# Reading a Binder Interface: Substitutions against the Lipoprotein YcfL

The target is YcfL from *Dickeya*, an outer membrane lipoprotein that is part of a salvage cluster; the chain shown may be one domain of it.

Target sequence: MRLFALSLIGLMLAGCSKTASLAINPAQTRVLDASVVAAGITVSEPAWRSTPTGQQVSARIHNASAHPVTVSCRFYWYDQQGLEVMPVSPVQTVVVPAYAEVDVTASRVAPSARQVRLYLFL

The binder is a minibinder of 92 residues.

Starting binder sequence: EKLTKEKVKEIVEEELKKIDPSLKVEGAEMNEIYPNIIFKFSKDDYSIIRKNGIKLLKNILKRLKEVDPDFDYGIYFFVGNRPLFPPFQLKQ

Every structure and every binding outcome described here is computed, not measured in a laboratory.

The site on the target is built largely from strands. One edge, from target Ser21 to Asn25, lines up with binder strand 4. Target Val31, Tyr76 and Tyr119 offer nonpolar and aromatic surface, while target Asp33 and Glu84 add negative charge. In the starting model, binder Phe88 covers target Leu22, Ala23 and Ile24, binder Tyr34 reaches target Val37 and Thr42, and binder Arg82 forms a salt bridge with target Glu84.

Each mutant below is made from the best design so far, called the parent sequence. A mutant becomes the new parent only if it is predicted to bind better.

## 1. N81M and K91R

Annotation: N81M with K91R, probably a much worse binder by prediction. The parent sequence stays. In the parent, loop residue Asn81 makes a backbone hydrogen bond to target Tyr76. Lys91, in strand 4, pairs backbone to backbone with target Ser21 and rests against target Ala23. The mutant has no reliably modelled placement, so its contacts cannot be read. Arginine keeps lysine's positive charge, and the contacts do not explain the result.

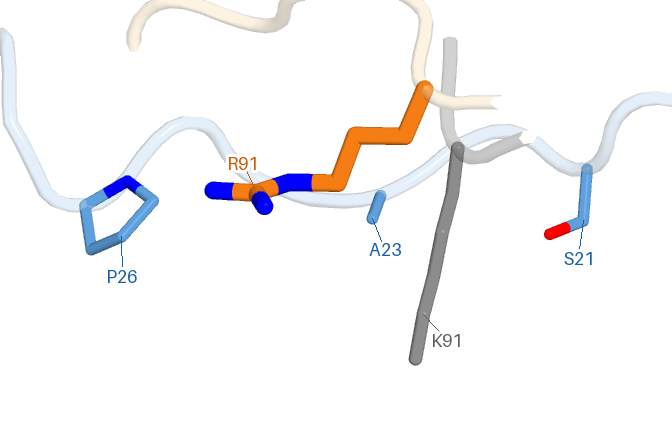
K91R near target Ser21, Ala23 and Pro26, with the old side chain in gray, the new one in orange and the target's residues in blue, the variant being laid onto the earlier design's pose. The close-ups each come from a single predicted structure, whose polar contacts are dashed; a bond that most other predictions lack is treated as absent in the text.

## 2. E66N, R82A, P86Y and Q89N

Carrying E66N, R82A, P86Y and Q89N, the complex is predicted to be far less stable than that of the parent sequence, which is kept. Glu66, in helix 2, only grazes the target. Loop residue Pro86 lies against target Ile24, Tyr78, Gly82 and Arg117, and strand residue Gln89 pairs with the backbone of target Ala23. No trustworthy pose emerges for the mutant. One likely cost is Arg82: alanine has no charge with which to hold target Glu84.

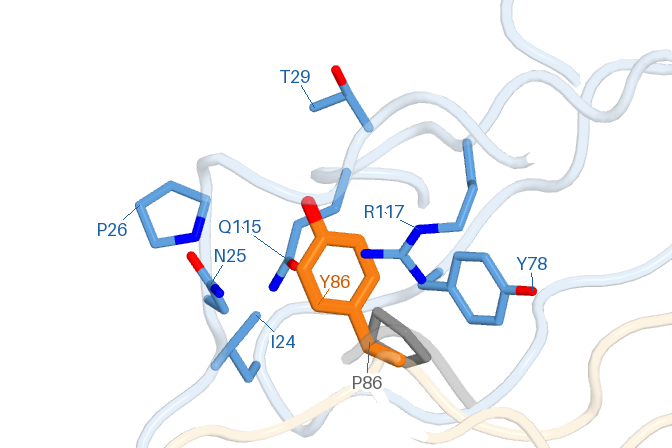
P86Y near target Ile24, Asn25, Pro26, Thr29, Tyr78, Gln115 and Arg117.

## 3. N31Y and L90H

Entry note: the mutant with N31Y and L90H is predicted to bind the target far less tightly than the parent sequence, which remains in place. Asn31, in strand 1, uses its side chain to hydrogen-bond to the backbone of target Leu32. Leu90, in strand 4, makes only slight contact with target Ala20, Ser21 and Leu22. The mutant's pose is too uncertain to interpret. Tyrosine is much larger than asparagine, and its bulk may not fit here.

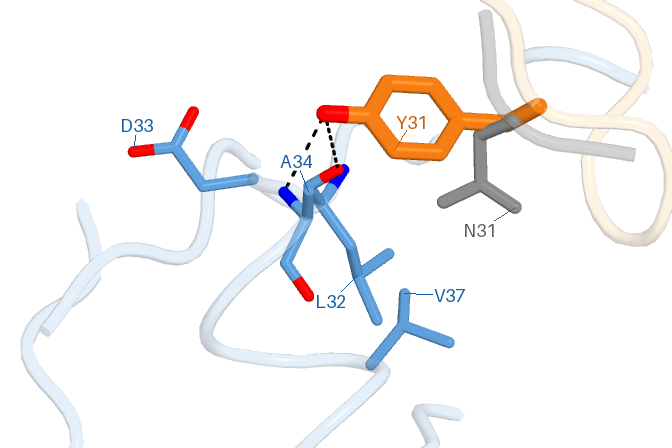
N31Y near target Leu32, Asp33, Ala34 and Val37.

## 4. R50K, G74R, P83S and F88Y

Following R50K, G74R, P83S and F88Y, binding is predicted to be strongly reduced, and the parent sequence is retained. Residue 50, in helix 2, has no steady target contact before or after. Arg74 now lies against target Gln28, Ser83 adds a hydrogen bond to target Tyr78, and Tyr88 keeps every contact of Phe88. Elsewhere, binder Tyr34 loses target Thr42 and the backbone of target Val43, and binder Asp72 loses its backbone hydrogen bond to target Gln28. Those losses may outweigh the gains, though no single substitution can be blamed.

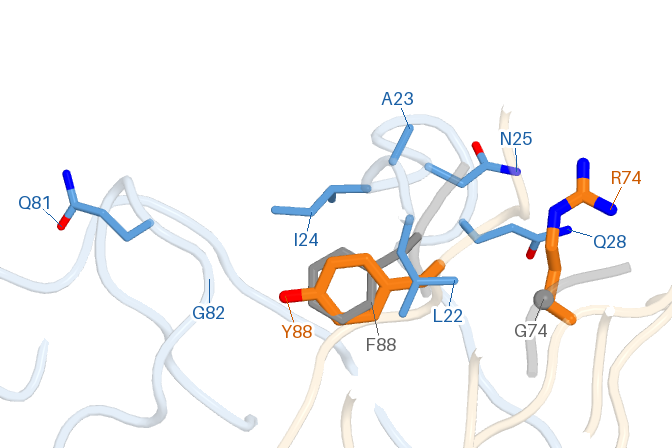
F88Y and G74R near target Leu22, Ala23, Ile24, Asn25, Gln28, Gln81 and Gly82.

## 5. I33M, I54G, K58M and Q89W

If I33M, I54G, K58M and Q89W are applied to the binder, predicted binding goes down sharply. The parent sequence does not change. Met33, in a loop, still touches target Val37. In helix 2, Gly54 keeps only a faint contact with target Leu22, while Met58 spreads over target Ala20, Ser21 and Leu22. Trp89 retains its pairing with target Ala23 and gains a hydrogen bond to target Asn25. Most contacts are kept or extended, so they do not explain so large a drop.

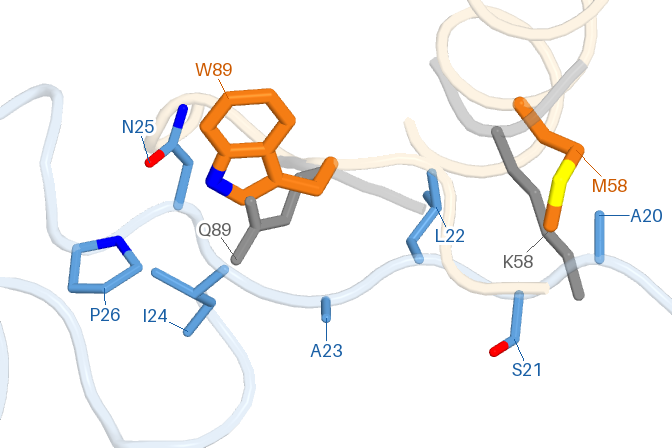
Q89W and K58M near target Ala20, Ser21, Leu22, Ala23, Ile24, Asn25 and Pro26.

## 6. N31D and Q89L

Consider N31D and Q89L. Relative to the parent sequence, the modelled affinity for the target is raised, and this mutant becomes the new parent. Asp31 loses the side-chain hydrogen bond to the backbone of target Leu32. Leu89 keeps the backbone pairing with target Ala23 but no longer rests against target Asn25. Nearby, binder Glu32 gains contact with target Ala34 and Val37, and binder Ile33 moves from target Val37 to Arg30. Gains and losses are mixed, so the contacts give no clear reason, and the credit cannot be divided between the two changes.

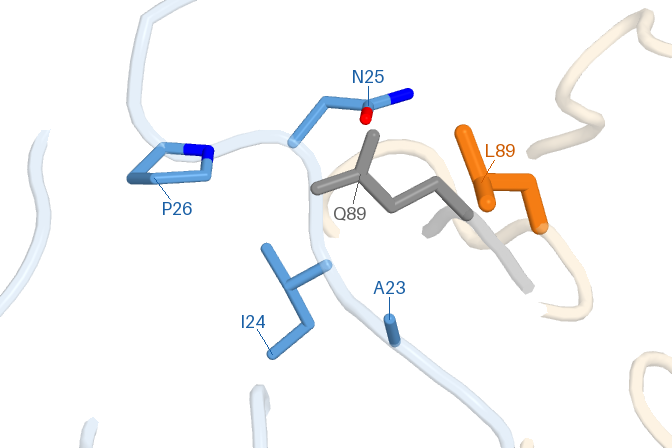
Q89L near target Ala23, Ile24, Asn25 and Pro26.

## 7. Y46M, F78W, R82H and L90Q

Annotation: Y46M, F78W, R82H and L90Q, probably a much worse binder as modelled. The parent sequence carries on. Met46, in helix 2, loses tyrosine's hydrogen bond to target Glu84. Trp78, in strand 3, still covers target Val31 and Tyr119. His82 keeps target Tyr76 but gives up the salt bridge with target Glu84, which binder Arg50 takes over. Gln90 loses leucine's contact with target Leu22. Histidine is mostly uncharged at neutral pH, so it may be a weaker partner for Glu84 than arginine.

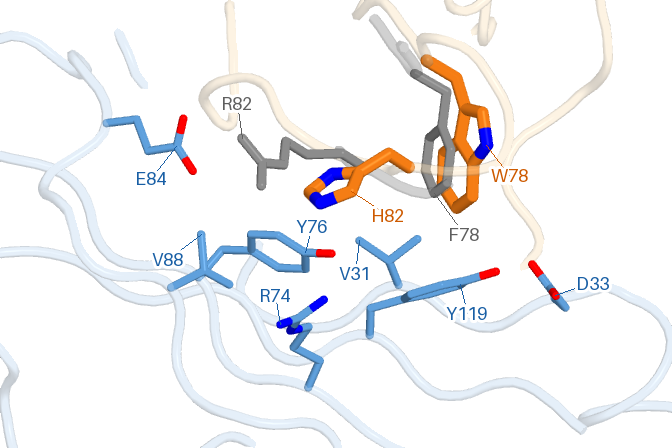
R82H and F78W near target Val31, Asp33, Arg74, Tyr76, Glu84, Val88 and Tyr119.

## 8. K58M and N81L

Carrying K58M and N81L, the complex is predicted to be far less stable than that of the parent sequence, which is kept. Met58 still rests against target Leu22, as Lys58 does. Leu81 makes a backbone hydrogen bond to target Tyr76 and adds contact with target Phe121. Binder Glu32 lets go of target Ala34 and Val37, while binder Glu29 gains a side-chain hydrogen bond to the backbone of target Ala34. Both substitutions replace a polar side chain with a nonpolar one, yet the contacts do not show why this should cost so much.

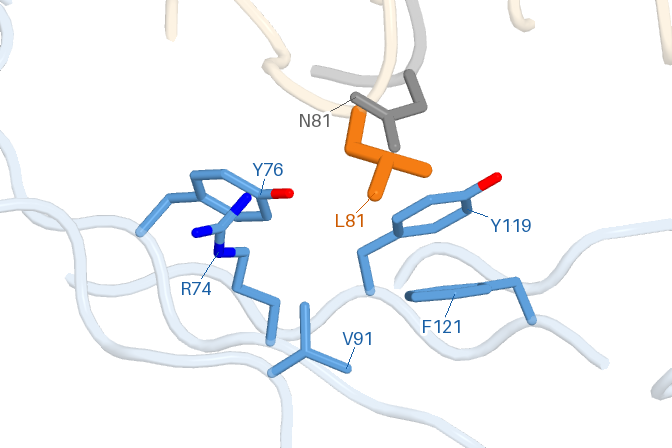
N81L near target Arg74, Tyr76, Val91, Tyr119 and Phe121.

## 9. D31N, F78I, P83M and F88Y

Entry note: the mutant with D31N, F78I, P83M and F88Y is predicted to bind the target more tightly than the parent sequence, and it becomes the new parent. Asn31 regains the hydrogen bond to the backbone of target Leu32 and touches target Val37. Ile78 keeps target Tyr119 but releases Val31. Met83 keeps target Tyr76 and Tyr119, keeps its backbone hydrogen bond to Tyr78, and adds Val31. Tyr88 covers target Leu22, Ala23 and Ile24. Methionine's longer nonpolar side chain may fill the space beside Val31 that a smaller residue 78 leaves, but the four changes are not separated.

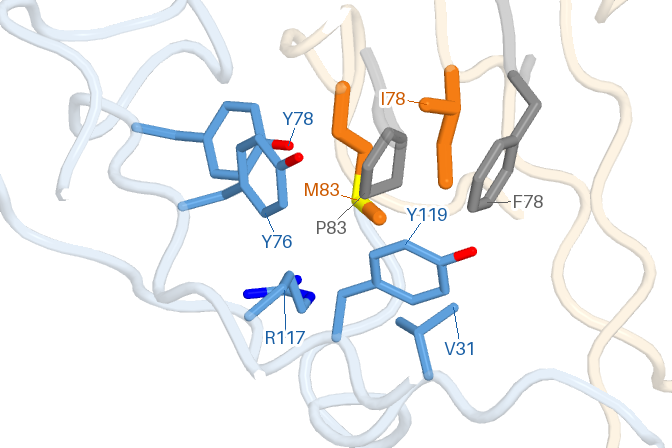
P83M and F78I near target Val31, Tyr76, Tyr78, Arg117 and Tyr119.

## 10. E29L and F85M

Following E29L and F85M, binding is predicted to be strongly reduced, so the parent sequence stands. Glu29, in strand 1, sits close to the like charge of target Asp33, yet its side chain also hydrogen-bonds to the backbone of target Ala34. Leu29 keeps only the contact with Asp33. Met85, in a loop, gains target Tyr78, Gly82 and Arg117. The binder shifts on the target, and Lys58 loses target Ala20 and Leu22. Nonpolar leucine cannot replace glutamate's hydrogen bond, which may matter more than relief from the like charge.

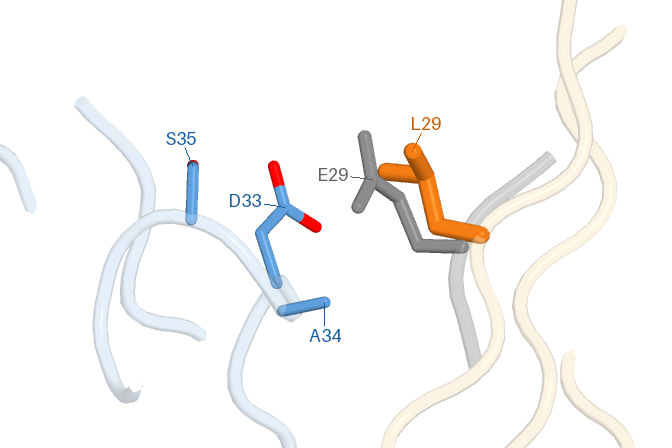
E29L near target Asp33, Ala34 and Ser35.

## 11. I33V, F85H, P87I and L90I

If I33V, F85H, P87I and L90I are applied to the binder, predicted binding goes down sharply, and the parent sequence is unchanged. Val33 still touches target Val37, and His85 moves to target Ala23. Pro87, in a loop, pairs backbone to backbone with target Asn25 and lies against Asn25, Gln28 and Arg117; Ile87 loses all of this and touches target Leu22 instead. Ile90 has no steady contact. The whole pose shifts. Isoleucine is as nonpolar as proline, so nonpolar character alone is probably not what position 87 needs.

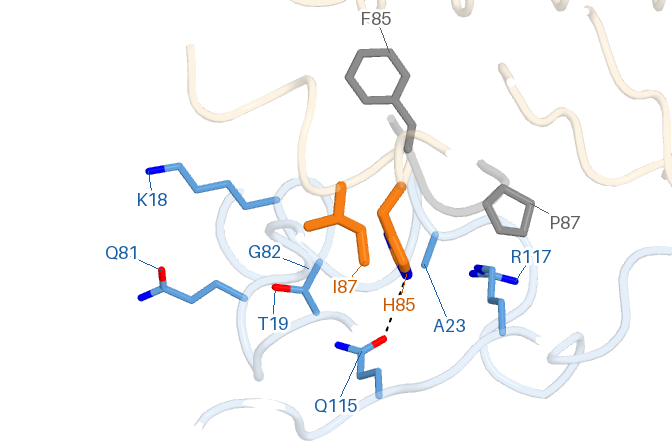
P87I and F85H near target Lys18, Thr19, Ala23, Gln81, Gly82, Gln115 and Arg117, with the old binder laid onto the new pose.

## 12. P35Q and R82Y

Consider P35Q and R82Y. Relative to the parent sequence, the predicted affinity is lowered by a large margin, and the parent is retained. Gln35, in a loop, meets target Gln28 as lightly as Pro35 does. Tyr82 lies against target Glu84, Met86 and Val88 but gives up arginine's salt bridge with Glu84, which binder Arg50 picks up. Binder Asp72 and Gly74 lose their backbone hydrogen bonds to target Gln28. Tyrosine adds surface but no positive charge, and that may be part of the cost.

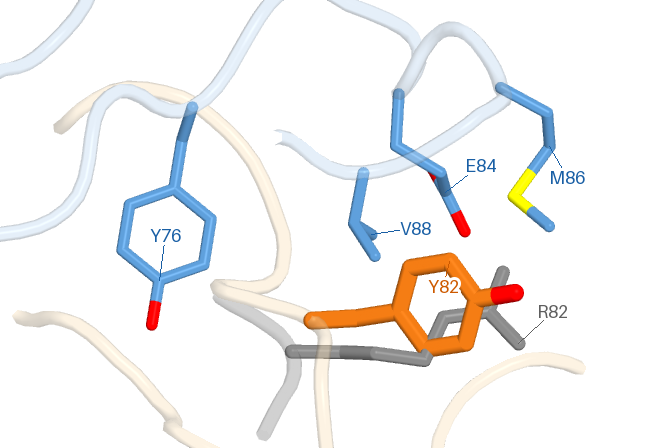
R82Y near target Tyr76, Glu84, Met86 and Val88.

## 13. P35D, Y76F, I78F and M83P

Annotation: P35D, Y76F, I78F and M83P, probably a much worse binder by prediction. The parent sequence stays. Asp35 gains a backbone hydrogen bond to target Gln28, and Phe76, in strand 3, keeps tyrosine's contact with target Val31. Phe78 covers target Val31 and Tyr119. Pro83 keeps only target Tyr76, losing Val31, Tyr119 and the backbone hydrogen bond to Tyr78. Proline is shorter than methionine, and its lesser reach may contribute to the drop.

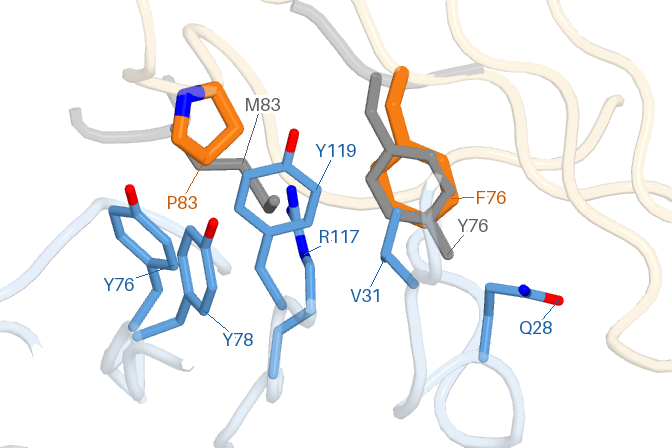
M83P and Y76F near target Gln28, Val31, Tyr76, Tyr78, Arg117 and Tyr119.

## 14. K62S, Y76F, L84Y and F85I

Carrying K62S, Y76F, L84Y and F85I, the complex is predicted to be far less stable than that of the parent sequence, which is kept. Ser62, in helix 2, and Tyr84, in a loop, have no steady target contact. Phe76 gains target Gln28 and Arg117, and Ile85 rests against target Tyr78. The pose shifts, however: binder Asn31 leaves target Val37, and Lys58 and Asp72 lose hydrogen bonds to target Ala20 and Gln28. These distant losses may explain the drop better than the edited positions do.

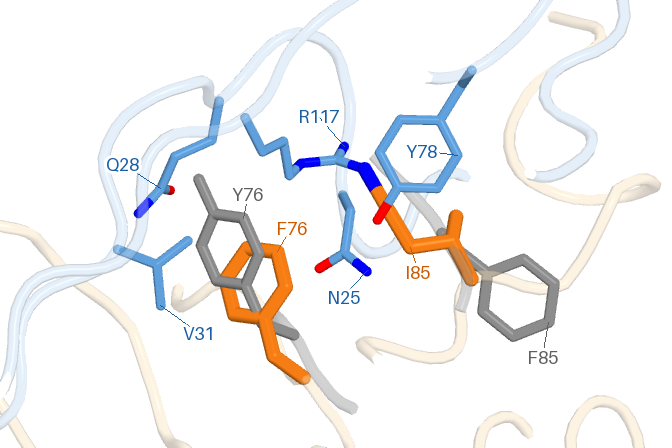
Y76F and F85I near target Asn25, Gln28, Val31, Tyr78 and Arg117.

## 15. E29R, F85L, Y88L and K91Q

Entry note: the mutant with E29R, F85L, Y88L and K91Q is predicted to bind the target far less tightly than the parent sequence, which remains in place. Arg29 turns a like-charge contact with target Asp33 into a salt bridge, but loses the hydrogen bond to the backbone of target Ala34. Leu85 still makes little contact. Leu88 leaves target Leu22, Ala23 and Ile24 for Gly82, and Gln91 loses the backbone pairing with target Ser21. The pose shifts. The favorable new charge pair probably cannot make up for the lost strand contacts.

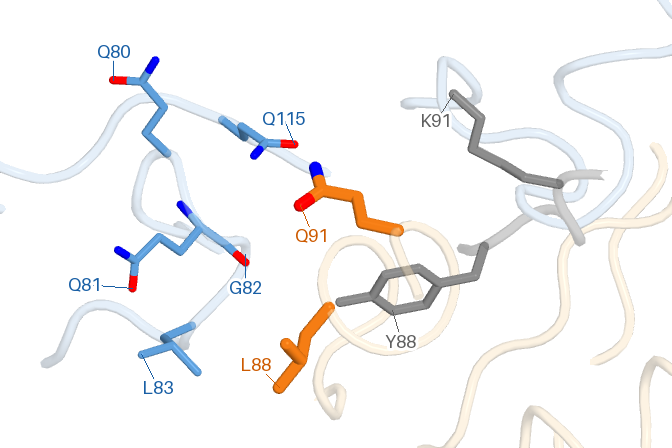
Y88L and K91Q near target Gln80, Gln81, Gly82, Leu83 and Gln115, with the old binder laid onto the new pose.

## 16. Y34M, K40P, I54V and P87D

Following Y34M, K40P, I54V and P87D, binding is predicted to be strongly reduced, and the parent sequence is retained. Met34 keeps target Arg30 and Leu32 but loses Val37, Thr42 and the hydrogen bond to the backbone of Val43. Pro40, in strand 2, loses lysine's salt bridge with target Asp33 and its hydrogen bond to Tyr119. Val54 changes little. Asp87 keeps its pairing with target Asn25 but leaves Arg117. Proline has no charge to offer Asp33, a likely part of the loss.

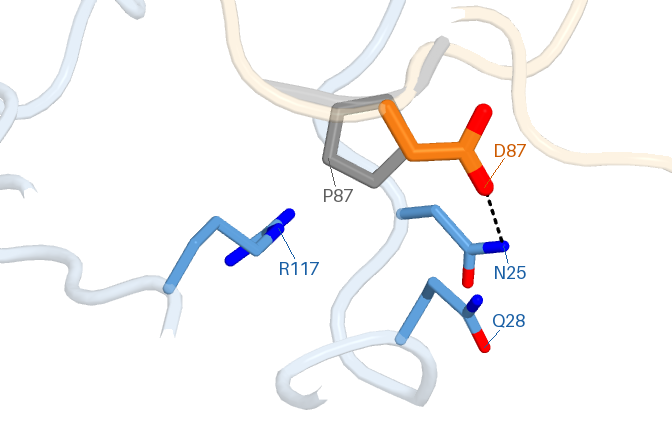
P87D near target Asn25, Gln28 and Arg117.

## 17. P87Q and L89Y

If P87Q and L89Y are applied to the binder, predicted binding goes down, and the parent sequence does not change. Gln87 keeps the backbone pairing with target Asn25 but no longer lies against Asn25, Gln28 or Arg117. Tyr89 keeps its pairing with target Ala23 and spreads over Ala23, Ile24 and Asn25. Binder Pro86 gains target Arg117, while Asp72 and Gly74 lose target Gln28. Polar glutamine may serve less well than proline, although the two substitutions are not separated.

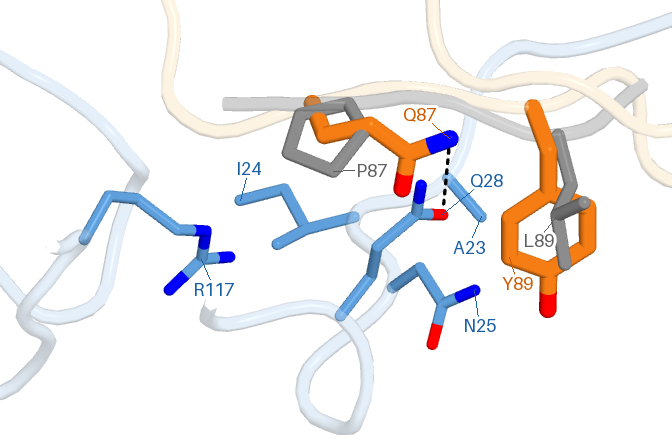
L89Y and P87Q near target Ala23, Ile24, Asn25, Gln28 and Arg117.

## 18. G74S, R82F, P87D and K91I

Consider G74S, R82F, P87D and K91I. Relative to the parent sequence, the predicted affinity is lowered by a large margin, and the parent is kept. Ser74, in strand 3, loses glycine's backbone hydrogen bond to target Gln28. Phe82 gains target Val88 but gives up the salt bridge with Glu84. Asp87 loses target Arg117. Ile91 keeps both the pairing with target Ser21 and the contact with Ala23. Phenylalanine, being uncharged, cannot pair with Glu84, which may be part of the cost.

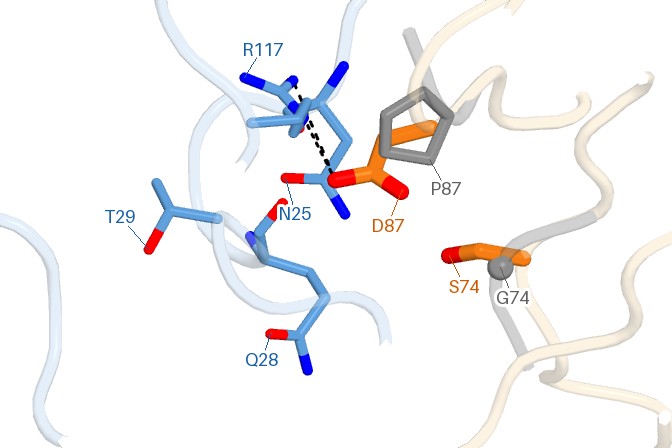
P87D and G74S near target Asn25, Gln28, Thr29 and Arg117.

## The final design

The best design overall is the mutant from section 9. It differs from the start by F78I, P83M, F88Y and Q89L, with Asn31 restored, and is predicted to bind far better than the starting binder.

Final binder sequence: EKLTKEKVKEIVEEELKKIDPSLKVEGAEMNEIYPNIIFKFSKDDYSIIRKNGIKLLKNILKRLKEVDPDFDYGIYFIVGNRMLFPPYLLKQ

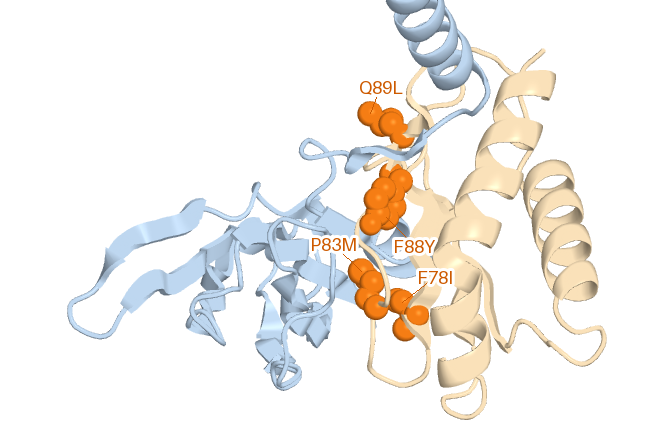
The whole final complex, with the target in pale blue, the binder in pale orange, and the side chains that differ from the start shown as orange spheres.

## What this target wants from a binder

Every mutant combines substitutions, so these lessons describe what the predictions favor, not proven effects of single residues.

Along the target edge from Ser21 to Asn25, they favor a strand that keeps its backbone pairing, with Lys91, Leu89 and Pro87 in place. No replacement tried at 87 or 91 appears in an improved mutant. At 89, leucine does, while asparagine, tryptophan and tyrosine do not. Tyr88 suits target Leu22, Ala23 and Ile24, but F88Y appears in both a failed and an improved combination, so its own effect is open.

Around target Val31, Tyr76 and Tyr119, the favored pair is Ile78 with Met83; the mutant that reverses both, along with two other changes, is predicted to be far worse.

Charge and polarity matter at the rim. Arg82 faces target Glu84, and alanine, histidine, tyrosine and phenylalanine all occur there only in weaker mutants. Lys40 pairs with target Asp33. Glu29 is worth keeping despite its like charge, since both leucine and arginine lose its hydrogen bond to target Ala34. At 31, a small polar residue is favored: asparagine and aspartate both appear in improved mutants, and bulky tyrosine does not.

What to avoid, then, is trading these anchors for extra surface. Several mutants gain contacts and are still predicted to bind far less well.